A tryptophan in a loop of the ricin-type beta-trefoil lectin domain-like protein from Micromonospora viridifaciens offered a binder a broad, flat ring to lean on. It sat just after a pair of acidic strand residues, in a site otherwise formed by loops rich in aromatic side chains.

Target sequence: MAFLMIVTGFPSGAQAAFNTYQYYEFVNRHSGGCMEVDYGRTYSGADVTEDWCFGSVNYQRWQFRPTGEPGWYQIAVKHTGMCLSVRGAQVVDGADVVQESCMNVDHQKWKVVDLSYGYIQIVAKHSYKCLDLAGGDWNIIQHYCWNGNNQQWWLRSVS

Starting design, a 93-residue helical minibinder: DDIAEIIKKLEKKLRDLRYRIVAKALEQGGDDDDSEVMKMLKALKKNLRKVRREYDDDDDDDDGDDDDPKRRRRIKQLRKIRKALLKLKKKAQ

Co-folded model of the target and the binder:
């Protein structure tokens, strides 16, 4: 029954698990930085990148939103309300991740996969690829899932 | 001077400057695309993180020996980054 599945958004451990009404910083395990909409840009299609965690800016704060499909969430940034999206619904490794107006589409739906205590992968529904911090330019892309720390995140709640 | 501490200080200065540049752009209606300032920010972040990575990966001890060529190279790199940061601060005003 779907209501039981919605309850599984309960903080299974973990009380530290995410919920759909708080905002989180997404902290990259490799860099220690935060996922952000680059430079706080407000337009649809603006790049999502990594930068130092400031702790106080809304363009580094993200909220999980239910999609009606258990286990799959939109991830919306606080400053615009727009959704984390793979540009153009591309399925290739290296495709850019951006903010876009929220739509009920698979390239804006994400699953959290618990890897180890406190670390997660974040998997795009349309491609089954991972949210990945690309070296060199600090861009965030989708990339096939592997055990690299650049694809591992932890969620830091903000009040 | 401790190289780790110099890196931390420059990272904080660049972090604070980027925060202020973005905050000013948002206050002014958002999407000011001053490509020169943004290019300078990106280049400084890249260069500073390169120095941090090389320092963290160095298998030599950091004993503060001014005759160590690697230490002198890192200090020279950090001085260039500091100069570029000051130039960026002026241009972003």

That tryptophan was W52. The binder's first helix lay across it and the target's F54, V57, Y39 and Y59. An acidic binder loop met the target's R41, T42 and Y43, while the second helix ran past Y39 toward the acidic pair, E50 and D51, and a further tryptophan, W138.

All structures and verdicts here came from prediction, with no affinity measured. A script chose the swaps, all of them in the binder. Each variant was built on the running best, and its swaps were kept only if it improved on that design.

## Variant 1: D31N

D31N was predicted to be harmless. The binder's loop aspartate had hydrogen-bonded to the target's T42, including its backbone, and rested against neighboring Y43. Asparagine, similar in shape but uncharged, did the same, which suggested that these contacts did not need a negative charge. With nothing gained, the starting design remained the running best.

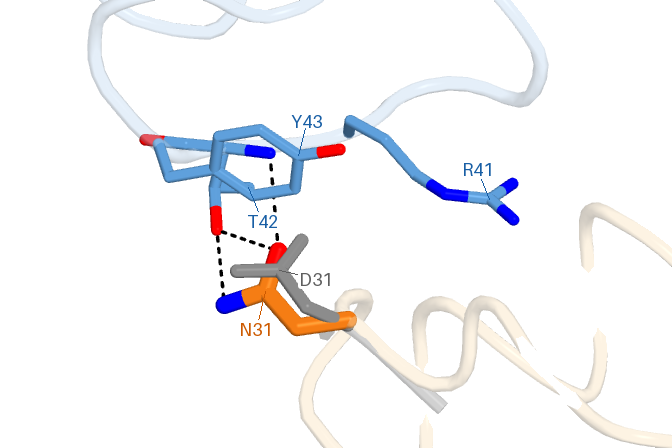
D31N beside the target's R41, T42 and Y43, with the old side chain gray, the new one orange and target residues blue. Throughout, dashed lines are the polar contacts of just the one model drawn; a bond that most other predictions lack is treated as absent in the text.

## Variant 2: K42R

The prediction for K42R was that it would be very harmful. In the binder's second helix, lysine had lain against the target's Y39, and with arginine the binder could no longer be placed reliably. The charge was unchanged, so the broader tip of arginine may have fitted poorly beside the ring.

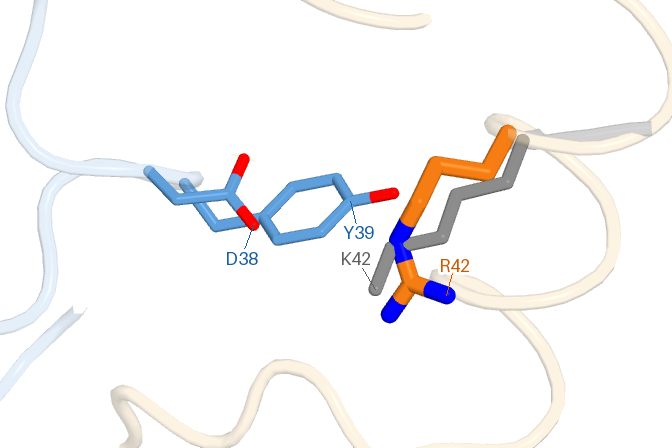
K42R laid onto the earlier design's pose, with the target's D38 and Y39.

## Variant 3: D33E and D65G

Together, D33E and D65G were predicted to be harmful. The binder's D33 had formed a salt bridge with the target's R41, while its D65, also in a loop, made no lasting contact. The variant's binding position was uncertain. A longer acid might have disturbed the bridge, or glycine might have loosened its loop, but the two could not be separated here.

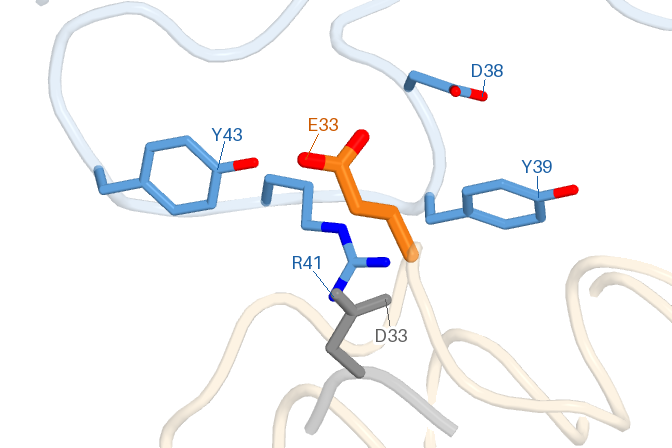
D33E laid onto the earlier design's pose, with the target's D38, Y39, R41 and Y43.

## Variant 4: M38F

M38F was predicted to be helpful. Methionine in the binder's second helix had touched the target's Y39 and made a backbone hydrogen bond to it. Phenylalanine kept the side-chain contact without the hydrogen bond. A rigid aromatic ring plausibly made a better partner for tyrosine than a flexible chain did. This variant became the running best.

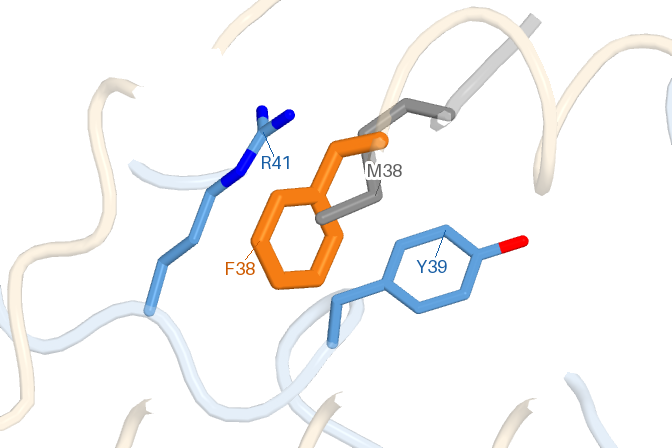
M38F with the target's Y39 and R41.

## Variant 5: R15K and D31P

Pairing R15K with D31P came out as harmful in the prediction. Lysine in the binder's first helix preserved what arginine had done, lying against the target's W52 and F54 and hydrogen-bonding to the backbone of C53.

Proline changed more. The binder's loop gave up its contacts from position 31 to the target's T42 and Y43, touching Y39 instead. A salt bridge from the binder's K42 to the target's D38 also disappeared. Proline, whose side chain cannot hydrogen-bond, was the likelier cause, though it was not tested alone.

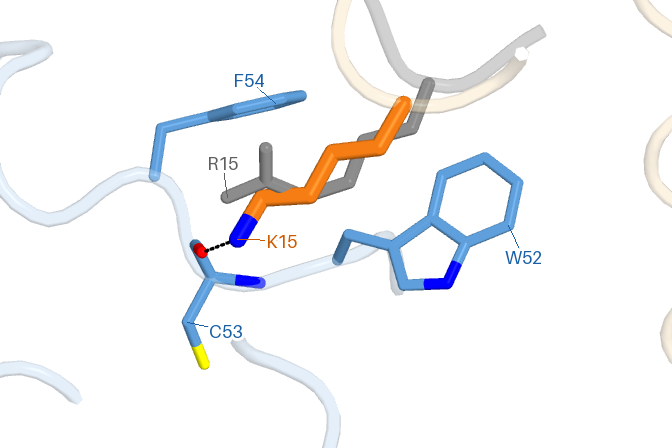
R15K with the target's W52, C53 and F54.

## Variant 6: R15M and V51T

R15M with V51T was predicted to be harmless. Methionine still covered the target's W52 and F54 but lacked arginine's hydrogen bond to the C53 backbone, hinting that a long nonpolar stretch was enough here. Position 51, in the binder's second helix, made no regular contact as either valine or threonine. The binder's D32 gained a backbone hydrogen bond to the target's R41, but neither swap was kept.

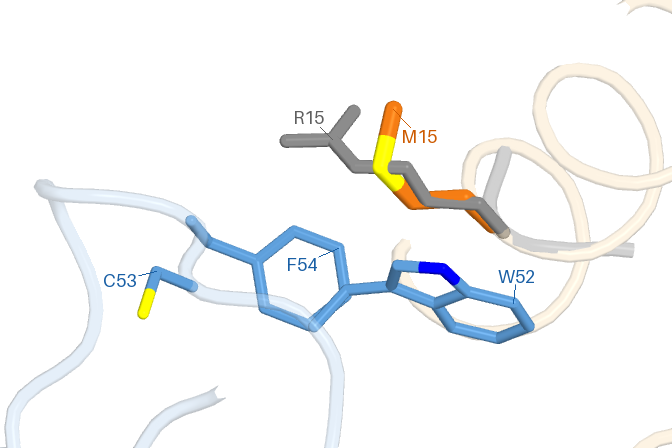
R15M with the target's W52, C53 and F54.

## Variant 7: R15M and R18N

The combination of R15M and R18N was predicted to be very helpful. Methionine again lay against the target's W52 and F54. The binder's R18 had been heavily engaged, forming salt bridges with the target's E36 and D51, hydrogen-bonding to Y59 and touching Y39, W52 and F54. Asparagine kept only the contact with F54.

Other contacts rearranged. The binder's D31 gained a salt bridge with the target's R41, and its K45 moved against the target's Y39 while loosening its hold on E50 and D51. The bridge between binder K42 and target D38 was lost.

Because R15M had been part of a neutral pair, R18N probably mattered, alone or together with it. One reading was that the bulky arginine had crowded the interface despite its attractive contacts. Both swaps entered the running best.

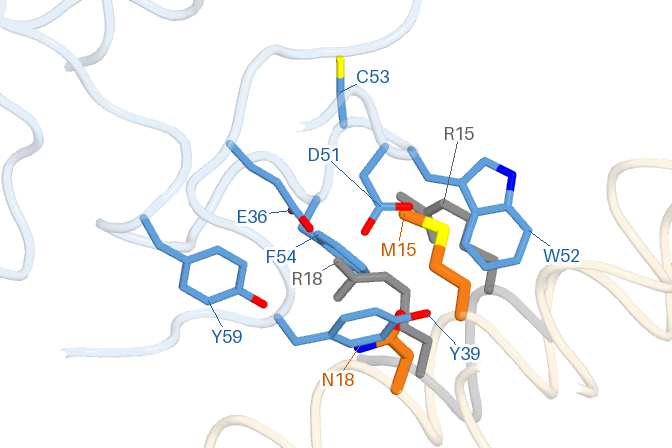
R18N and R15M with the target's E36, Y39, D51, W52, C53, F54 and Y59.

## Variant 8: L41V and R49H

L41V plus R49H was predicted to be severely harmful. Both lay in the binder's second helix, where leucine had touched the target's Y39. The arginine had bridged to the target's E50 and D51, hydrogen-bonded to the E50 backbone and rested against W52 and W138. The variant found no dependable placement. Valine is shorter than leucine, and histidine is shorter than arginine and usually uncharged, so either could have undone its contacts.

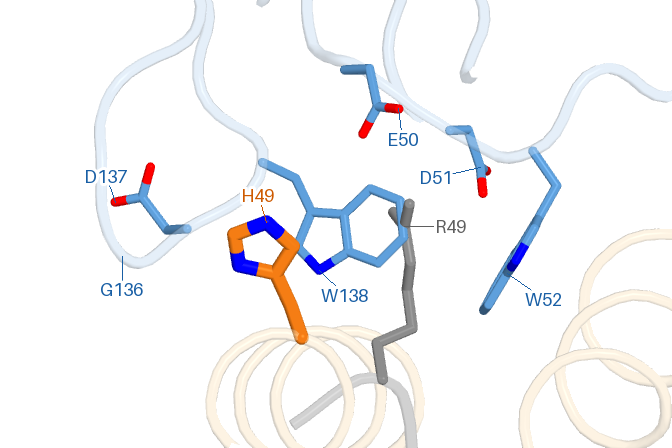
R49H with the target's E50, D51, W52, G136, D137 and W138.

## Variant 9: L41A and K46I

Making L41A and K46I together was expected to be very harmful. The binder's L41 had met the target's Y39, whereas its K46 only grazed the target's W138. No trustworthy complex emerged. Both variants that shortened this leucine fared badly, consistent with a need to reach the tyrosine, although each carried a second swap.

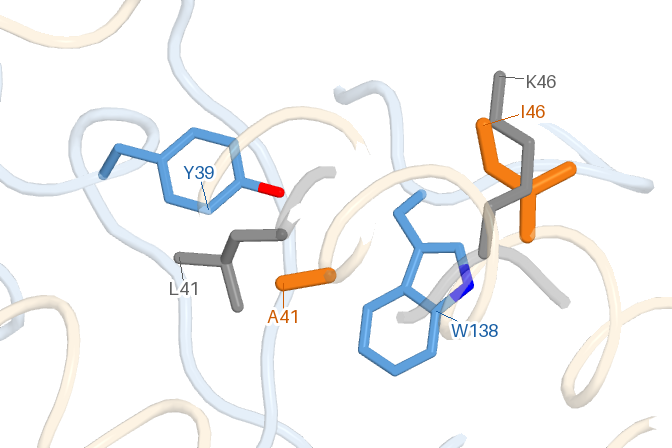
L41A and K46I with the target's Y39 and W138.

## Variant 10: Y19V and V51T

Y19V alongside V51T was predicted to be helpful. In the binder's first helix, valine touched the target's F54 and V57, just as tyrosine had, and the binder's position 51 again made no regular contact. The contacts therefore did not explain the gain. A compact nonpolar residue may have suited that patch better, but neither swap was isolated. Both joined the running best.

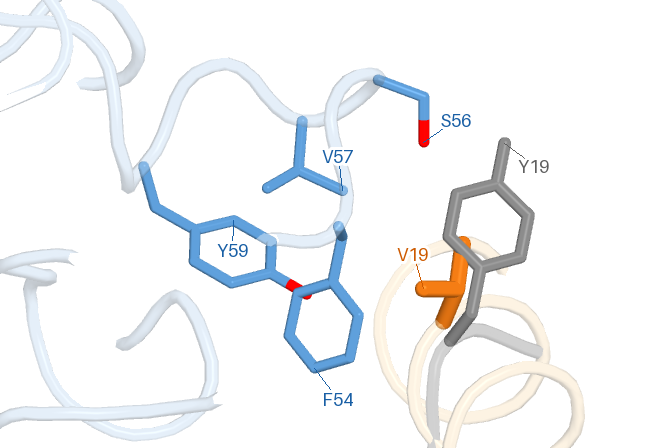
Y19V with the target's F54, S56, V57 and Y59.

## Variant 11: K42M

On its own, K42M was predicted to be strongly harmful. Methionine did not maintain lysine's contact with the target's Y39, and the binder shifted. Its E11 left the target's W52, and its D31 lost the salt bridge with the target's R41. Arginine had kept the charge and methionine roughly the slender shape, so the position seemed to need both.

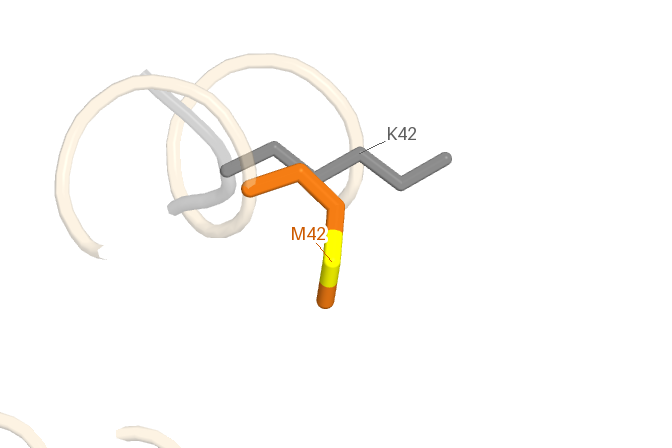
K42M with the old binder laid onto the new pose and no target residue close enough to draw.

## Variant 12: M40L and R49K

The prediction marked M40L with R49K as very harmful. M40, in the binder's second helix, had no consistent partner on the target, while its R49 engaged the target's E50, D51, W52 and W138. The modelled binding arrangement became unreliable. Lysine retained the charge but lacked arginine's flat tip, which can hydrogen-bond in several directions and lie against rings, making R49K the more plausible cause.

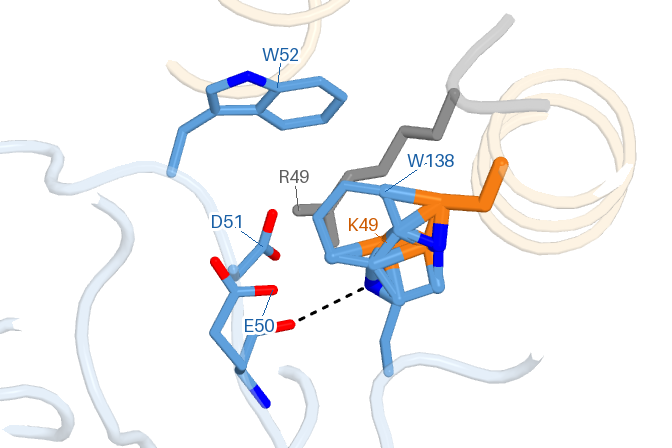
R49K with the target's E50, D51, W52 and W138.

## Variant 13: R20K and L86V

R20K and L86V were jointly predicted to be harmless. These positions, in the binder's first and third helices, had no persistent contact with the target before or after. Conservative changes outside the interface apparently mattered little, and the running best stayed as it was.

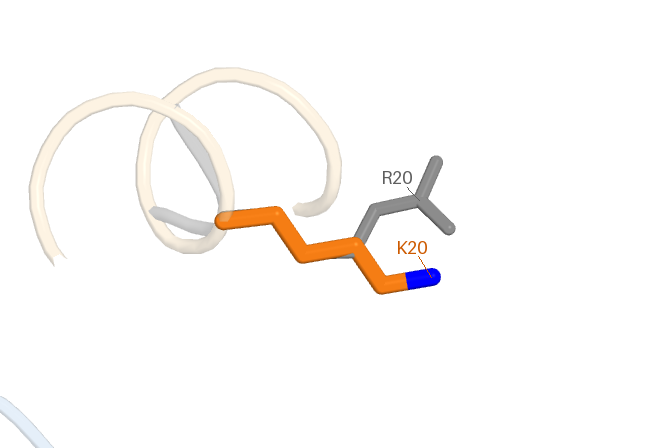
R20K, with no target residue near enough to be drawn.

## Variant 14: D33E and R49K

Combining D33E with R49K was predicted to be highly harmful. The binder's D33 had held a salt bridge to the target's R41 and a hydrogen bond to Y43. Its R49 had engaged the target's acidic pair and both tryptophans. With these two separate polar patches altered at once, no convincing placement remained, and either swap could have contributed.

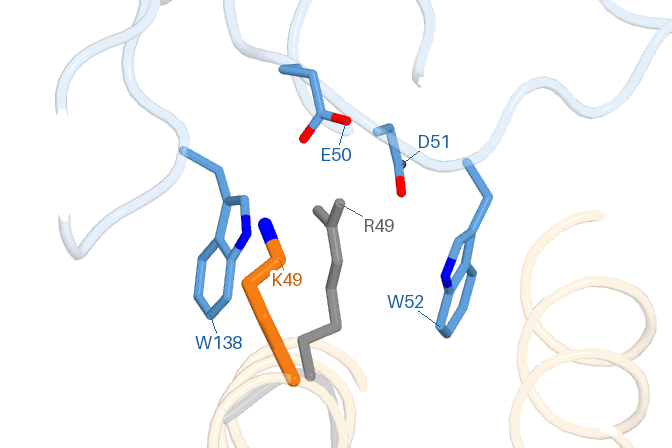
R49K laid onto the earlier design's pose, with the target's E50, D51, W52 and W138.

## Variant 15: K42M and R49K

For K42M with R49K, the predicted effect was very harmful. The pair replaced the binder's lysine against the target's Y39 and its arginine at the target's E50 and D51, leaving the complex poorly defined. K42M had been damaging alone, so this said little about R49K.

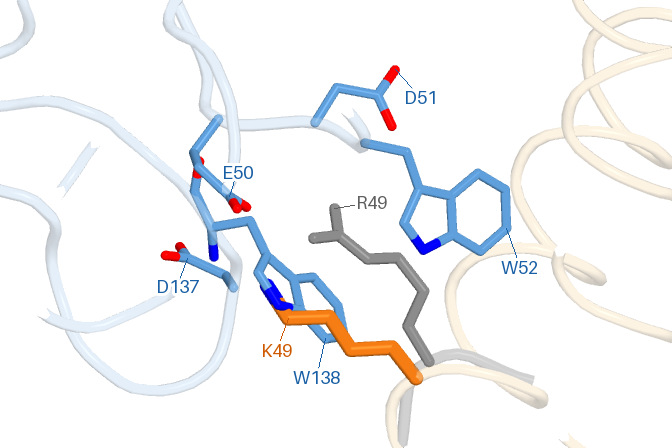
R49K on the earlier design's pose, beside the target's E50, D51, W52, D137 and W138.

## Variant 16: R49K and R79K

R49K together with R79K was predicted to be very harmful. The binder's R79, in the third helix, had no regular contact to lose, yet the binding position became doubtful. R49K had now fared badly with every partner swap, pointing to a need for arginine among the target's acids and tryptophans, though it was never tested alone.

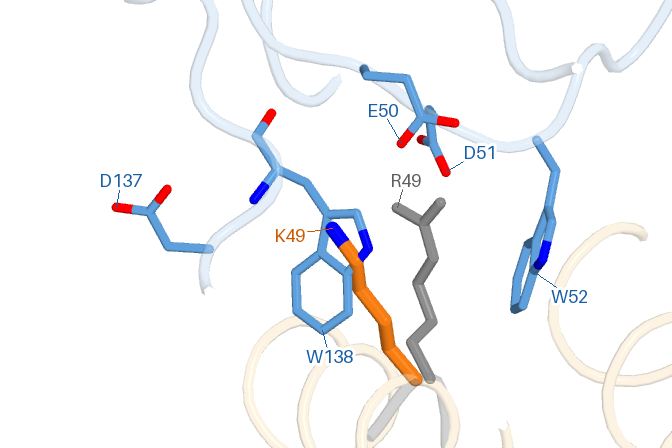
R49K overlaid on the earlier design's pose, with the target's E50, D51, W52, D137 and W138.

## Variant 17: D33E and K42M

The pairing of D33E and K42M was computed to be severely harmful. The binder's D33 had engaged the target's R41 and Y43, and its K42 the target's Y39. The variant could not be positioned with any certainty. K42M was sufficient to explain a large drop, leaving the role of D33E open.

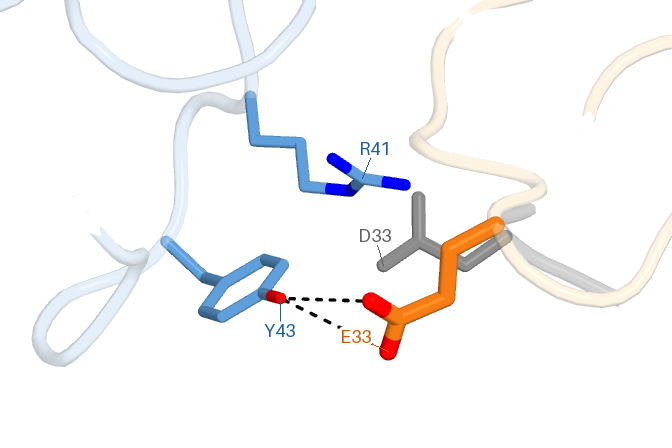
D33E with the target's R41 and Y43.

## Variant 18: D33E and Q77K

D33E with Q77K was predicted to be harmless. Glutamate kept the salt bridge to the target's R41 and the hydrogen bond to Y43, and also lay against both residues. Position 77, in the binder's third helix, stayed out of the interface. Meanwhile the binder's D31 lost its bridge to the target's R41, and the binder's K42 came near that like-charged arginine, perhaps offsetting any gain.

Glutamate could thus be tolerated, suggesting that the earlier drops involving D33E owed more to the accompanying swaps. Neither change was kept.

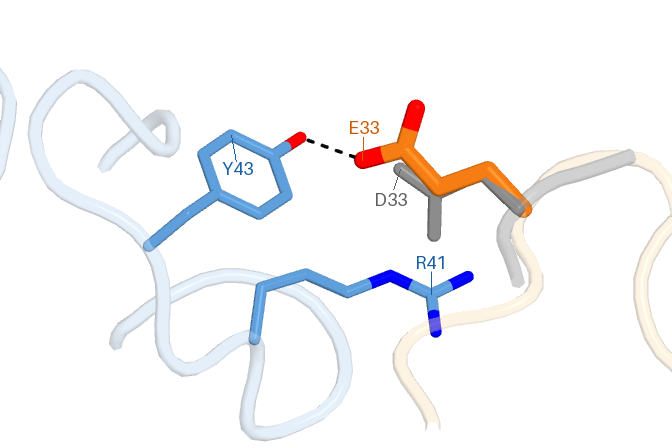
D33E shown beside the target's R41 and Y43.

## The final design and what the target wants

The best design overall was variant 10, carrying R15M, R18N, Y19V, M38F and V51T. It was predicted to be far better than the start, with a confidently modelled interface.

Final sequence: DDIAEIIKKLEKKLMDLNVRIVAKALEQGGDDDDSEVFKMLKALKKNLRKTRREYDDDDDDDDGDDDDPKRRRRIKQLRKIRKALLKLKKKAQ

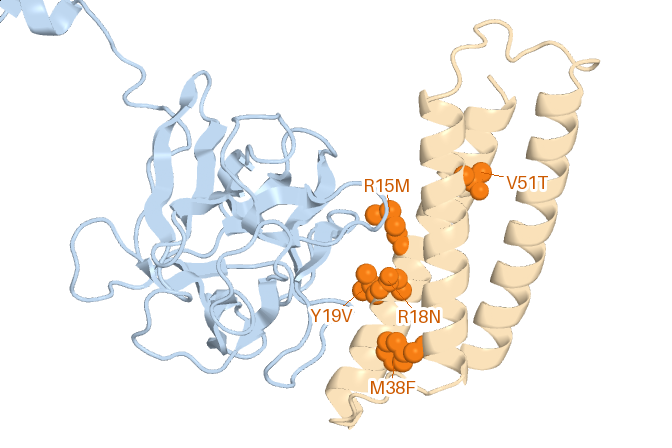
The whole final complex, with the target pale blue, the binder pale orange and side chains that differ from the start as orange spheres.

Along the binder's first helix, the predictions favored mostly uncharged side chains of modest bulk. L14 and M15 covered the target's W52, M15, N18 and V19 met its F54, and V22 and L26 reached its Y59. The gains here came from paired swaps that included trimming a large residue at 18 or 19.

Around the target's Y39, they favored phenylalanine at binder position 38, lysine at 42 and, less certainly, leucine at 41. The binder's loop did well with a hydrogen-bonding side chain at 31 for the target's T42 and an acid at 33 for its R41. At the target's E50, D51, W52 and W138, the preferred partner was the binder's R49, flanked by its K45 and R53.

The clearest thing to avoid was replacing the binder's K42, even with arginine. The predictions also argued against replacing its R49, shortening its L41 or putting proline at 31, although those changes were only seen in pairs.